Client: My target is an SseB protein N-terminal domain-containing protein from Pseudonocardiales.

Target sequence: MEDRPVIPPMVYLACDSVDGDDFIVHVRATKDDERAVFVYSAYDRLLNCCGPHQRWVVLPTRNLERVAEHVHFDMILIDIEMPEELRRKAA

Starting nanobody, numbered sequentially: QVQLVESGGGLVQAEGSLRLSCLVSGDISSLNIIGWYRQAPGKQREFVARIILRSSKKYADSVRGRFTISKDNSKKTLYLQMGSLQPEDTAVYYCRLHQNRTYWGQGTQVTVSS

A model of the two together, with the target as the first chain:
């Protein structure tokens, strides 16, 4: 299931808030009650996809399994454009 | 393009066991979530079990302790070992893969008679 290893060892995880080591993961719920988290392979990808006000943490890609222990999600979206209506606007 | 093909469904008596298989063909990202959903007649499709990334497993409360999800990466196959089956487990079981988009199999029927 892992025969396309183009994913870097670290990813940028989109967050609603970041305060030191405490962070709240941004989770998008779909119409079908599925939940997505957003990750980015590089900072410039995050900036281009989410805009300059998106908060984030960087973590080892394997640690997304640990995030899954504390955050409910059904989907991981990598390098996907954040819809304009969901983008953070306040700096 | 990804294709998912389920197999192993059938008719079984209550308290019986079945093992479902899902063969995955096509390109598979290392950032994937793969799992099983089911839909009984007249009901919404519901989550059964999933594997997040390499090894993180989650189960619906209704199946925890009775069902075991696993995968064999060399065979590109996802499994669901179902034990202690009850009539309420009767449903079409679907394999689901998410890697930036969602792929569904066609489903395999499981029927548990009392």
């Amino acid at each position: 299931m892992e025969d396309r290893p183009v994913i870097p060892p670290m990813v940028y995880l989109a967050c609603d808030s970041v305060d030191g080591d405490d962070f709240i993961v941004h989770v998008r719920a779909t119409k079908d009650d599925e939940r997505a988290v957003f990750v980015y392979s590089a900072y410039d990808r995050l900036l281009n996809c989410c805009g300059p006000h998106q908060r984030w943490v960087v973590l080892p890609t394997r640690n997304l399994e640990r995030v899954a222990e504390h955050v409910h999600f059904d989907m991981i979206l990598i390098d996907i454009e954040m819809p304009e209506e969901l983008r953070r606007k306040a700096a | 393009q990804v294709q998912l093909v389920e197999s192993g469904g059938g008719l079984v008596q209550a308290e019986g066991s079945l093992r479902l298989s899902c063969l995955v063909s096509g390109d598979i990202s290392s950032l994937n979530i793969i799992g099983w959903y089911r839909q009984a007649p007249g009901k919404q499709r519901e989550f059964v079990a999933r594997i997040i990334l390499r090894s993180s497993k989650k189960y619906a409360d209704s199946v925890r302790g009775r069902f075991t999800i696993s995968k064999d990466n060399s065979k590109k196959t996802l499994y669901l070992q179902m034990g202690s089956l009850q009539p309420e487990d009767t449903a079409v079981y679907y394999c689901r893969l998410h890697q930036n988009r969602t792929y569904w199999g066609q489903g395999t029927q499981v029927t548990v008679s009392s």

Consultant: Every structure and binding verdict here is predicted, not measured.

Client: Rate the binder mutant Ile52→Tyr + Ser55→Asn + Ser56→Asn: helps, hurts, or neutral?

Consultant: It hurts predicted binding badly. Originally, these CDR2 residues meet the target's Ala68 and Phe73 (Ile52) and Glu65 (both serines). The mutant has no reliable pose, and no substitution can be singled out.

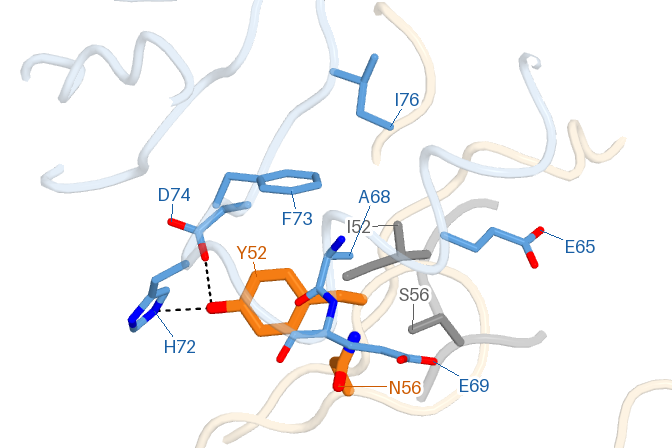
Ile52→Tyr and Ser56→Asn near Glu65, Ala68 and Phe73, with old side chains gray, new ones orange and target residues blue. Only one of the repeated predictions is pictured each time, with dashes for its possible hydrogen bonds; the text goes by what most predictions agree on, which may be fewer bonds.

Client: With Ser56→Asn + His98→Asn, is binding tightened or loosened?

Consultant: Tightened, in the prediction, making this the current lead. Asn56 adds a backbone hydrogen bond to the target's Glu65. In CDR3, Asn98 gives up histidine's contact with target Ile76 but keeps Met75 and hydrogen-bonds to Asp74's backbone. These bonds may outweigh losses elsewhere.

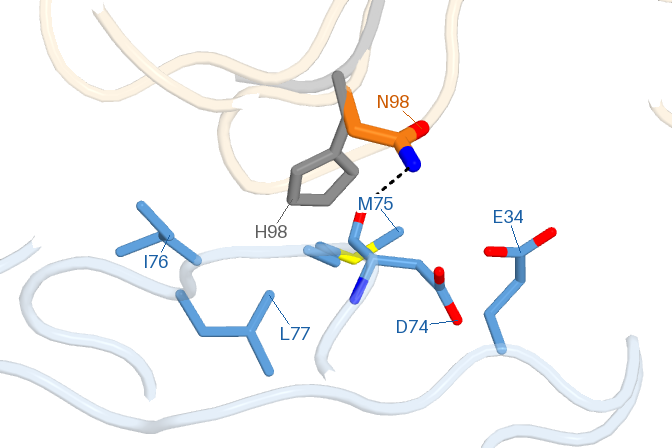
His98→Asn beside target Asp74, Met75 and Ile76.

Client: Evaluate Ile28→Glu: better binder, worse, or equivalent?

Consultant: A much worse predicted binder. CDR1's Ile28 has no stable target contact, and glutamate only grazes the target's Pro5. Contacts rearrange elsewhere, so the charge may disturb the loop.

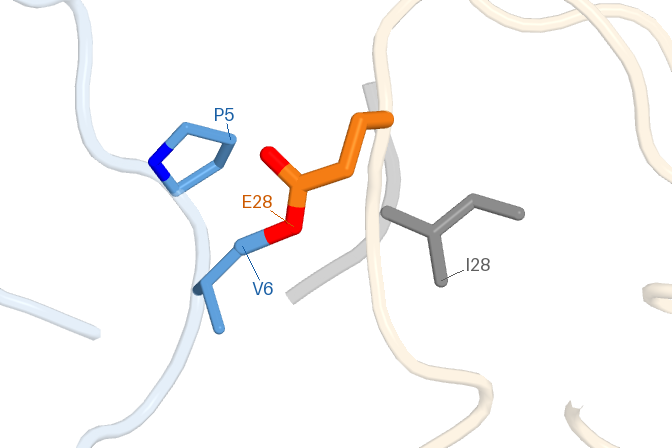
Ile28→Glu near target Pro5 and Val6, with the old binder overlaid on the new pose.

Client: Is Gly26→Ala + Arg54→Trp + Thr102→Gly a poorer binder than the current lead?

Consultant: No, it is predicted to be better and takes over. Arg54 only skims the target's Arg62 and Glu65, whereas tryptophan's broad ring rests against both and Thr61, plausibly helping. Position 26 stays off the target, and 102 still just brushes its Met75.

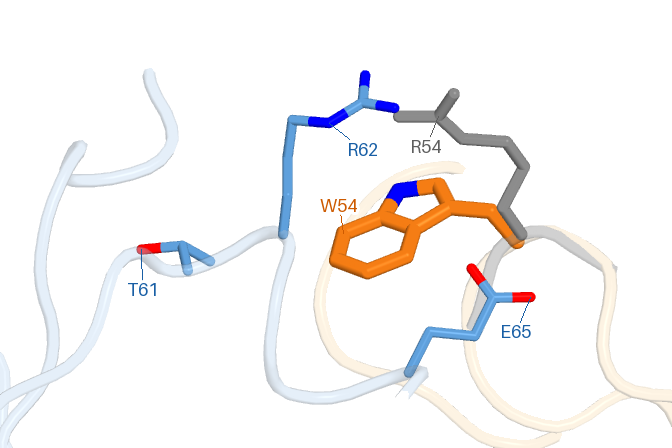
Arg54→Trp with target Thr61, Arg62 and Glu65.

Client: Where does Ile28→Glu + Gly102→Thr land relative to the current lead?

Consultant: Below it, as modelled. Glu28 makes no lasting contact, Thr102 grazes the target's Glu34 and Met75, and binder Tyr37 loses its hydrogen bond to Glu34. Glu28 is suspect, given its earlier showing.

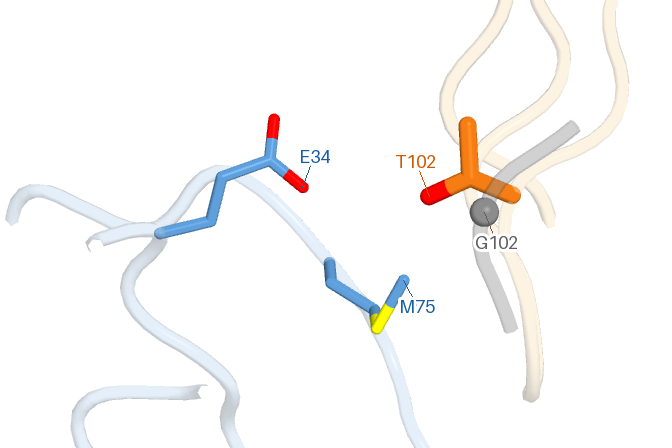
Gly102→Thr near target Glu34 and Met75.

Client: How would you rate Ala26→Gly?

Consultant: It helps, computationally, and is carried forward. Neither residue engages the target, so contacts offer no explanation; glycine may let CDR1 bend more comfortably.

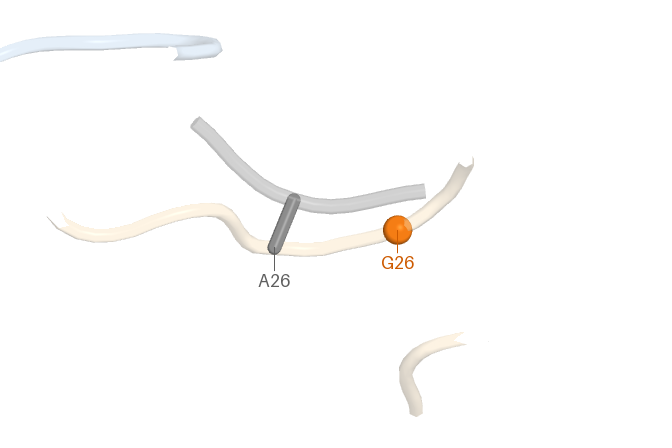
Ala26→Gly, with no target residue close enough to draw.

Client: Does Asn56→Ala + Asn98→Phe + Asn100→Gly tighten or loosen binding?

Consultant: Loosens it greatly, by the look of the prediction, and the pose shifts. Ala56 drops the backbone bond to the target's Glu65. Phe98 touches target Met75 and Leu77 but cannot hydrogen-bond to Glu34 and Asp74. Gly100 abandons target Ile78 and Ile80, including a bond to Ile78's backbone.

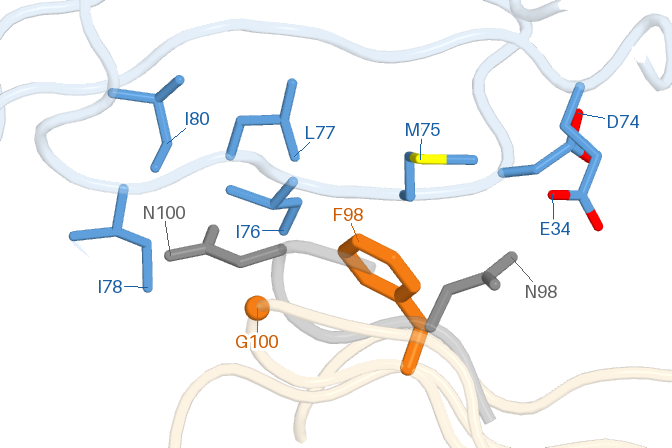
Asn98→Phe and Asn100→Gly along target Asp74 to Ile78, with Glu34 and Ile80.

Client: Is Leu31→Val + Leu53→Ile + Asn56→Ile better, worse, or equivalent?

Consultant: Predicted to be worse. Leu31 lies against the target's Thr61 and Ile78, which the shorter valine scarcely reaches. Ile53 retains target Leu64 and Glu65, and Ile56 adds Ala68 and Glu69, so lost reach at 31 is a plausible cause.

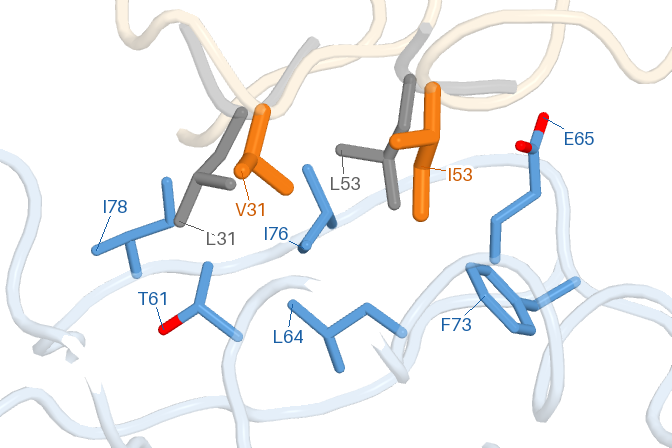
Leu31→Val and Leu53→Ile among target Thr61, Leu64, Glu65 and Ile78.

Client: Is Ser30→Thr + Leu53→Ser a poorer binder?

Consultant: Yes, it is expected to be. Serine forfeits Leu53's nonpolar contact with the target's helix at Leu64 and Glu65, while Thr30 sits more loosely than Ser30 against target Pro5.

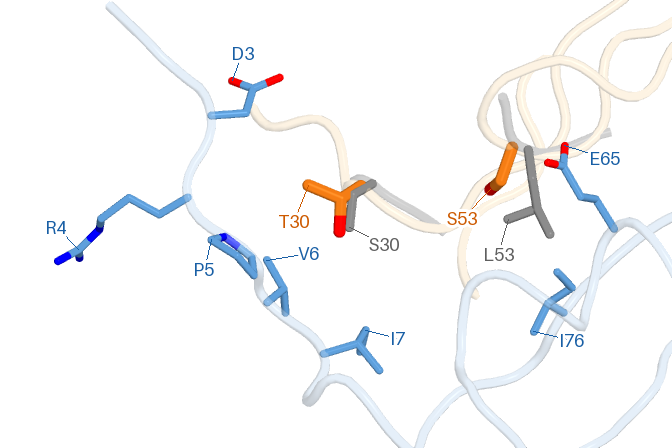
Leu53→Ser and Ser30→Thr near target Pro5, Ile7, Glu65 and Ile76.

Client: Where does Ile52→Glu land?

Consultant: Far below the current lead in the prediction, with no dependable pose. Ile52 leans on the target's Phe73, and burying a charge against that ring is probably costly.

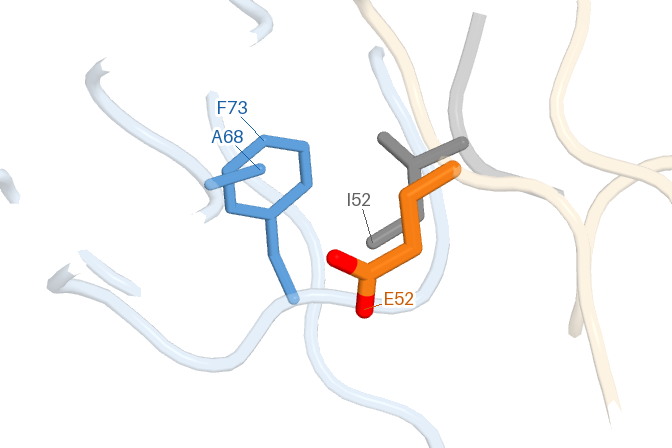
Ile52→Glu overlaid on the earlier pose, beside target Ala68 and Phe73.

Client: Does Ile28→Phe + Asn32→Asp + Arg50→Asn help or hurt?

Consultant: It hurts, as modelled, and the pose moves. The binder's Asp32 gains a salt bridge to target Arg4, which Phe28 grazes. But Arg50's salt bridge to target Asp74 becomes a hydrogen bond, and binder Arg96 loses its bridge to the target's Asp32.

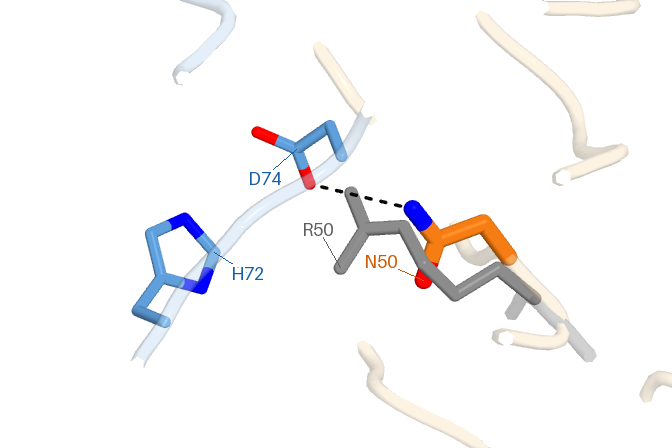
Arg50→Asn near target His72 and Asp74.

Client: With Ile52→Trp, tightened or loosened?

Consultant: Greatly loosened, the prediction says. Tryptophan keeps the target's Phe73, bonds to its backbone and adds Ala68, while binder Asn100 slips off Ile78's side chain. The local gains don't explain the drop; the ring may be too bulky.

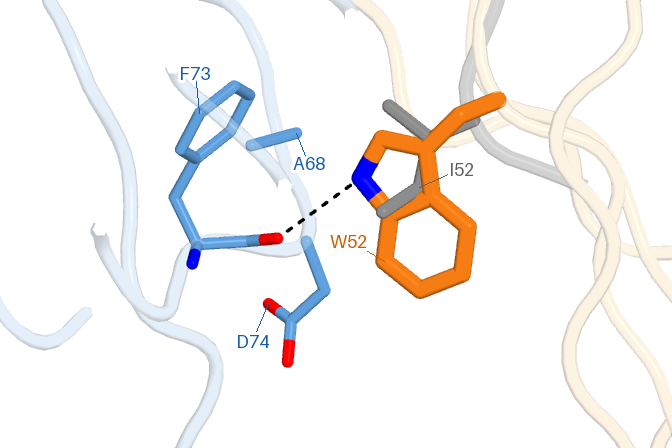
Ile52→Trp beside target Ala68, Phe73 and Asp74.

Client: Evaluate Ile28→Val + Ser30→Asn + Ile52→Leu.

Consultant: A worse predicted binder. Position 28 stays clear of the target, 30 trades target Pro5 for Ile7, and Leu52 adds Ala68 to Phe73. Binder Arg96 loses its bridge to target Asp32, which may matter.

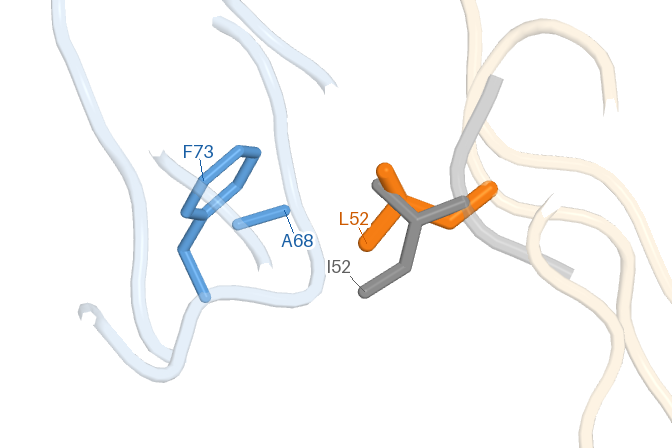
Ile52→Leu with target Ala68 and Phe73.

Client: Is Ile34→Val + Arg50→Lys + Arg101→Ile poorer than the current lead?

Consultant: Yes, computationally. Lys50 preserves the bridge to the target's Asp74 and adds a bond to Phe73's backbone. Binder position 34 stays off the target, and 101 still skims target Met75. Asn100 loses side-chain contact with target Ile78, but the cause is unclear.

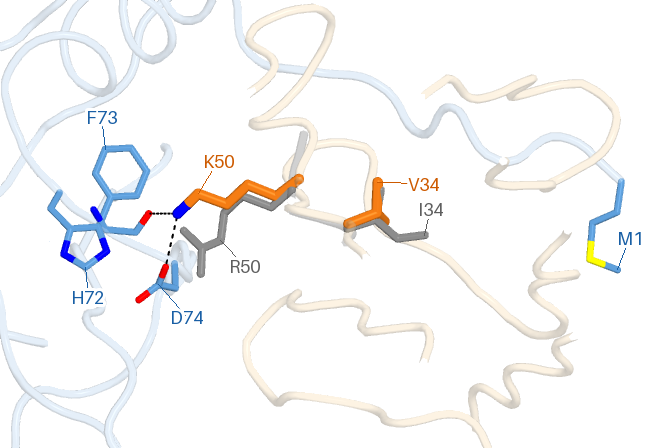
Arg50→Lys and Ile34→Val near target Phe73 and Asp74.

Client: Where does Ile28→Leu + Ser30→Pro + Asn56→Leu land?

Consultant: Above the current lead, as predicted, and replaces it. Pro30 extends from the target's Pro5 to Ile7. Leu56 trades a backbone bond for broader contact with target Glu65, Ala68 and Glu69, while Leu28 stays uninvolved. Added nonpolar contact may explain the gain.

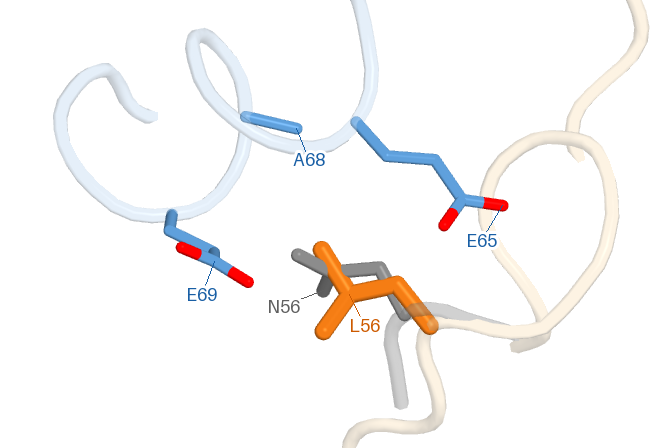
Asn56→Leu against target Glu65, Ala68 and Glu69.

Client: Rate Arg101→His.

Consultant: Neutral in the prediction, so Arg101 stays. Either side chain only brushes the target's Met75, apparently contributing little.

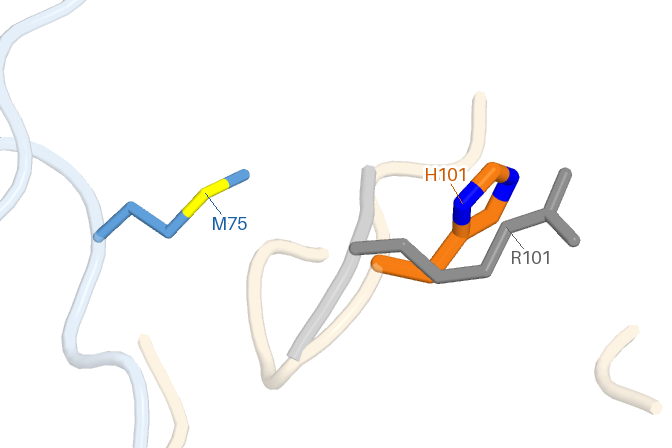
Arg101→His near target Met75.

Client: Does Arg50→Lys + Asn98→Ile tighten or loosen binding?

Consultant: It is predicted to loosen it. Lys50 still pairs with the target's Asp74. Ile98 keeps target Met75 but cannot supply asparagine's hydrogen bonds to Glu34 and Asp74's backbone, a likely cost. Binder Arg96's bridge to target Asp32 also goes.

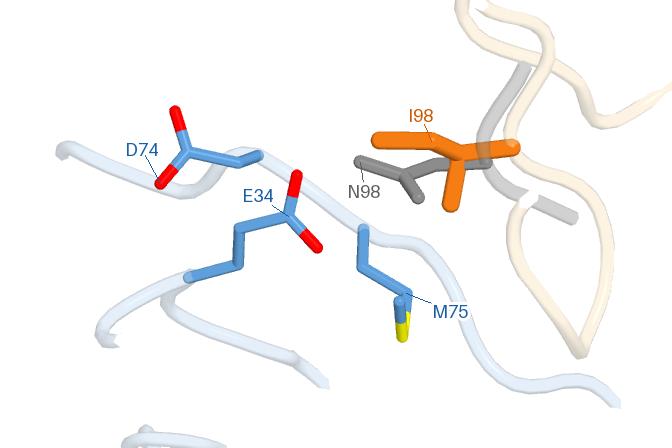
Asn98→Ile among target Glu34, Asp74 and Met75.

Client: Is Leu56→Phe better, worse, or equivalent?

Consultant: Equivalent, as computed, so Leu56 remains. Both cover the target's Glu65, Ala68 and Glu69, and binder Lys58 loses its bond to Ala68's backbone without evident penalty.

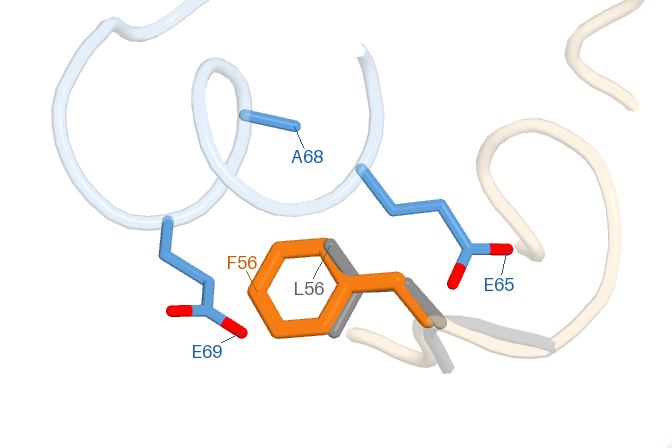
Leu56→Phe against target Glu65, Ala68 and Glu69.

Client: Is Ile52→Leu + Arg96→Gly + Arg101→Asn a poorer binder?

Consultant: Yes, predicted to be far poorer, with no trustworthy pose. In the current lead, Ile52 meets the target's Ala68, Arg101 grazes Met75, and Arg96 bridges Asp32 and Glu34. Removing those bridges is my chief suspect, though untested alone.

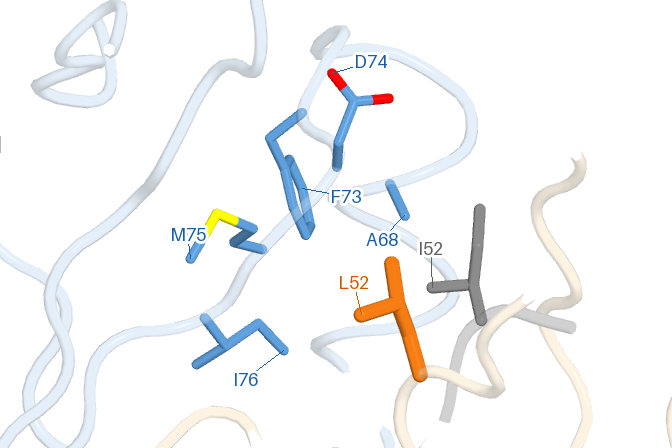
Ile52→Leu near target Ala68 and Phe73.

Client: Which design is best overall?

Consultant: The current lead, with a confident modelled interface and far better predicted binding than the start. It carries Ile28→Leu + Ser30→Pro + Arg54→Trp + Ser56→Leu + His98→Asn + Thr102→Gly.

Its sequence: QVQLVESGGGLVQAEGSLRLSCLVSGDLSPLNIIGWYRQAPGKQREFVARIILWSLKKYADSVRGRFTISKDNSKKTLYLQMGSLQPEDTAVYYCRLNQNRGYWGQGTQVTVSS

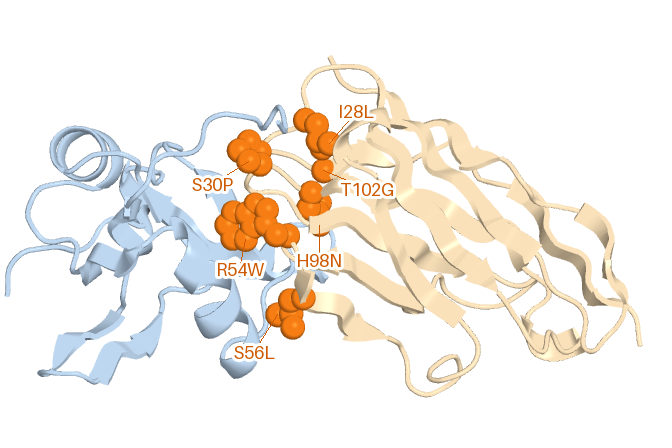
The final complex, target pale blue and binder pale orange, with side chains changed from the start as orange spheres.

Client: What does this target want from a binder?

Consultant: The predictions favor nonpolar cover for the target's helix from Thr61 to Glu69: binder Ile52, Leu53, Trp54 and leucine or phenylalanine at 56, with Ser55 hydrogen-bonding to Glu65. Binder Pro30, Leu31 and Ile33 cover target Pro5 and Ile7, Ile78, and Phe73 to Met75, respectively.

They also favor polar partners: binder Arg50 for target Asp74, Arg96 for Asp32 and Glu34, and Asn98 and Asn100 for the backbone at Asp74 and Ile78. Many of these preferences are inferred from combined substitutions.

The clearest things to avoid in the binder are glutamate at 28 and glutamate or tryptophan at 52, with glycine preferred over alanine at 26. Mutants that shorten Leu31 or Leu53, or replace Arg50, Arg96 or Asn98, are also predicted to bind less well.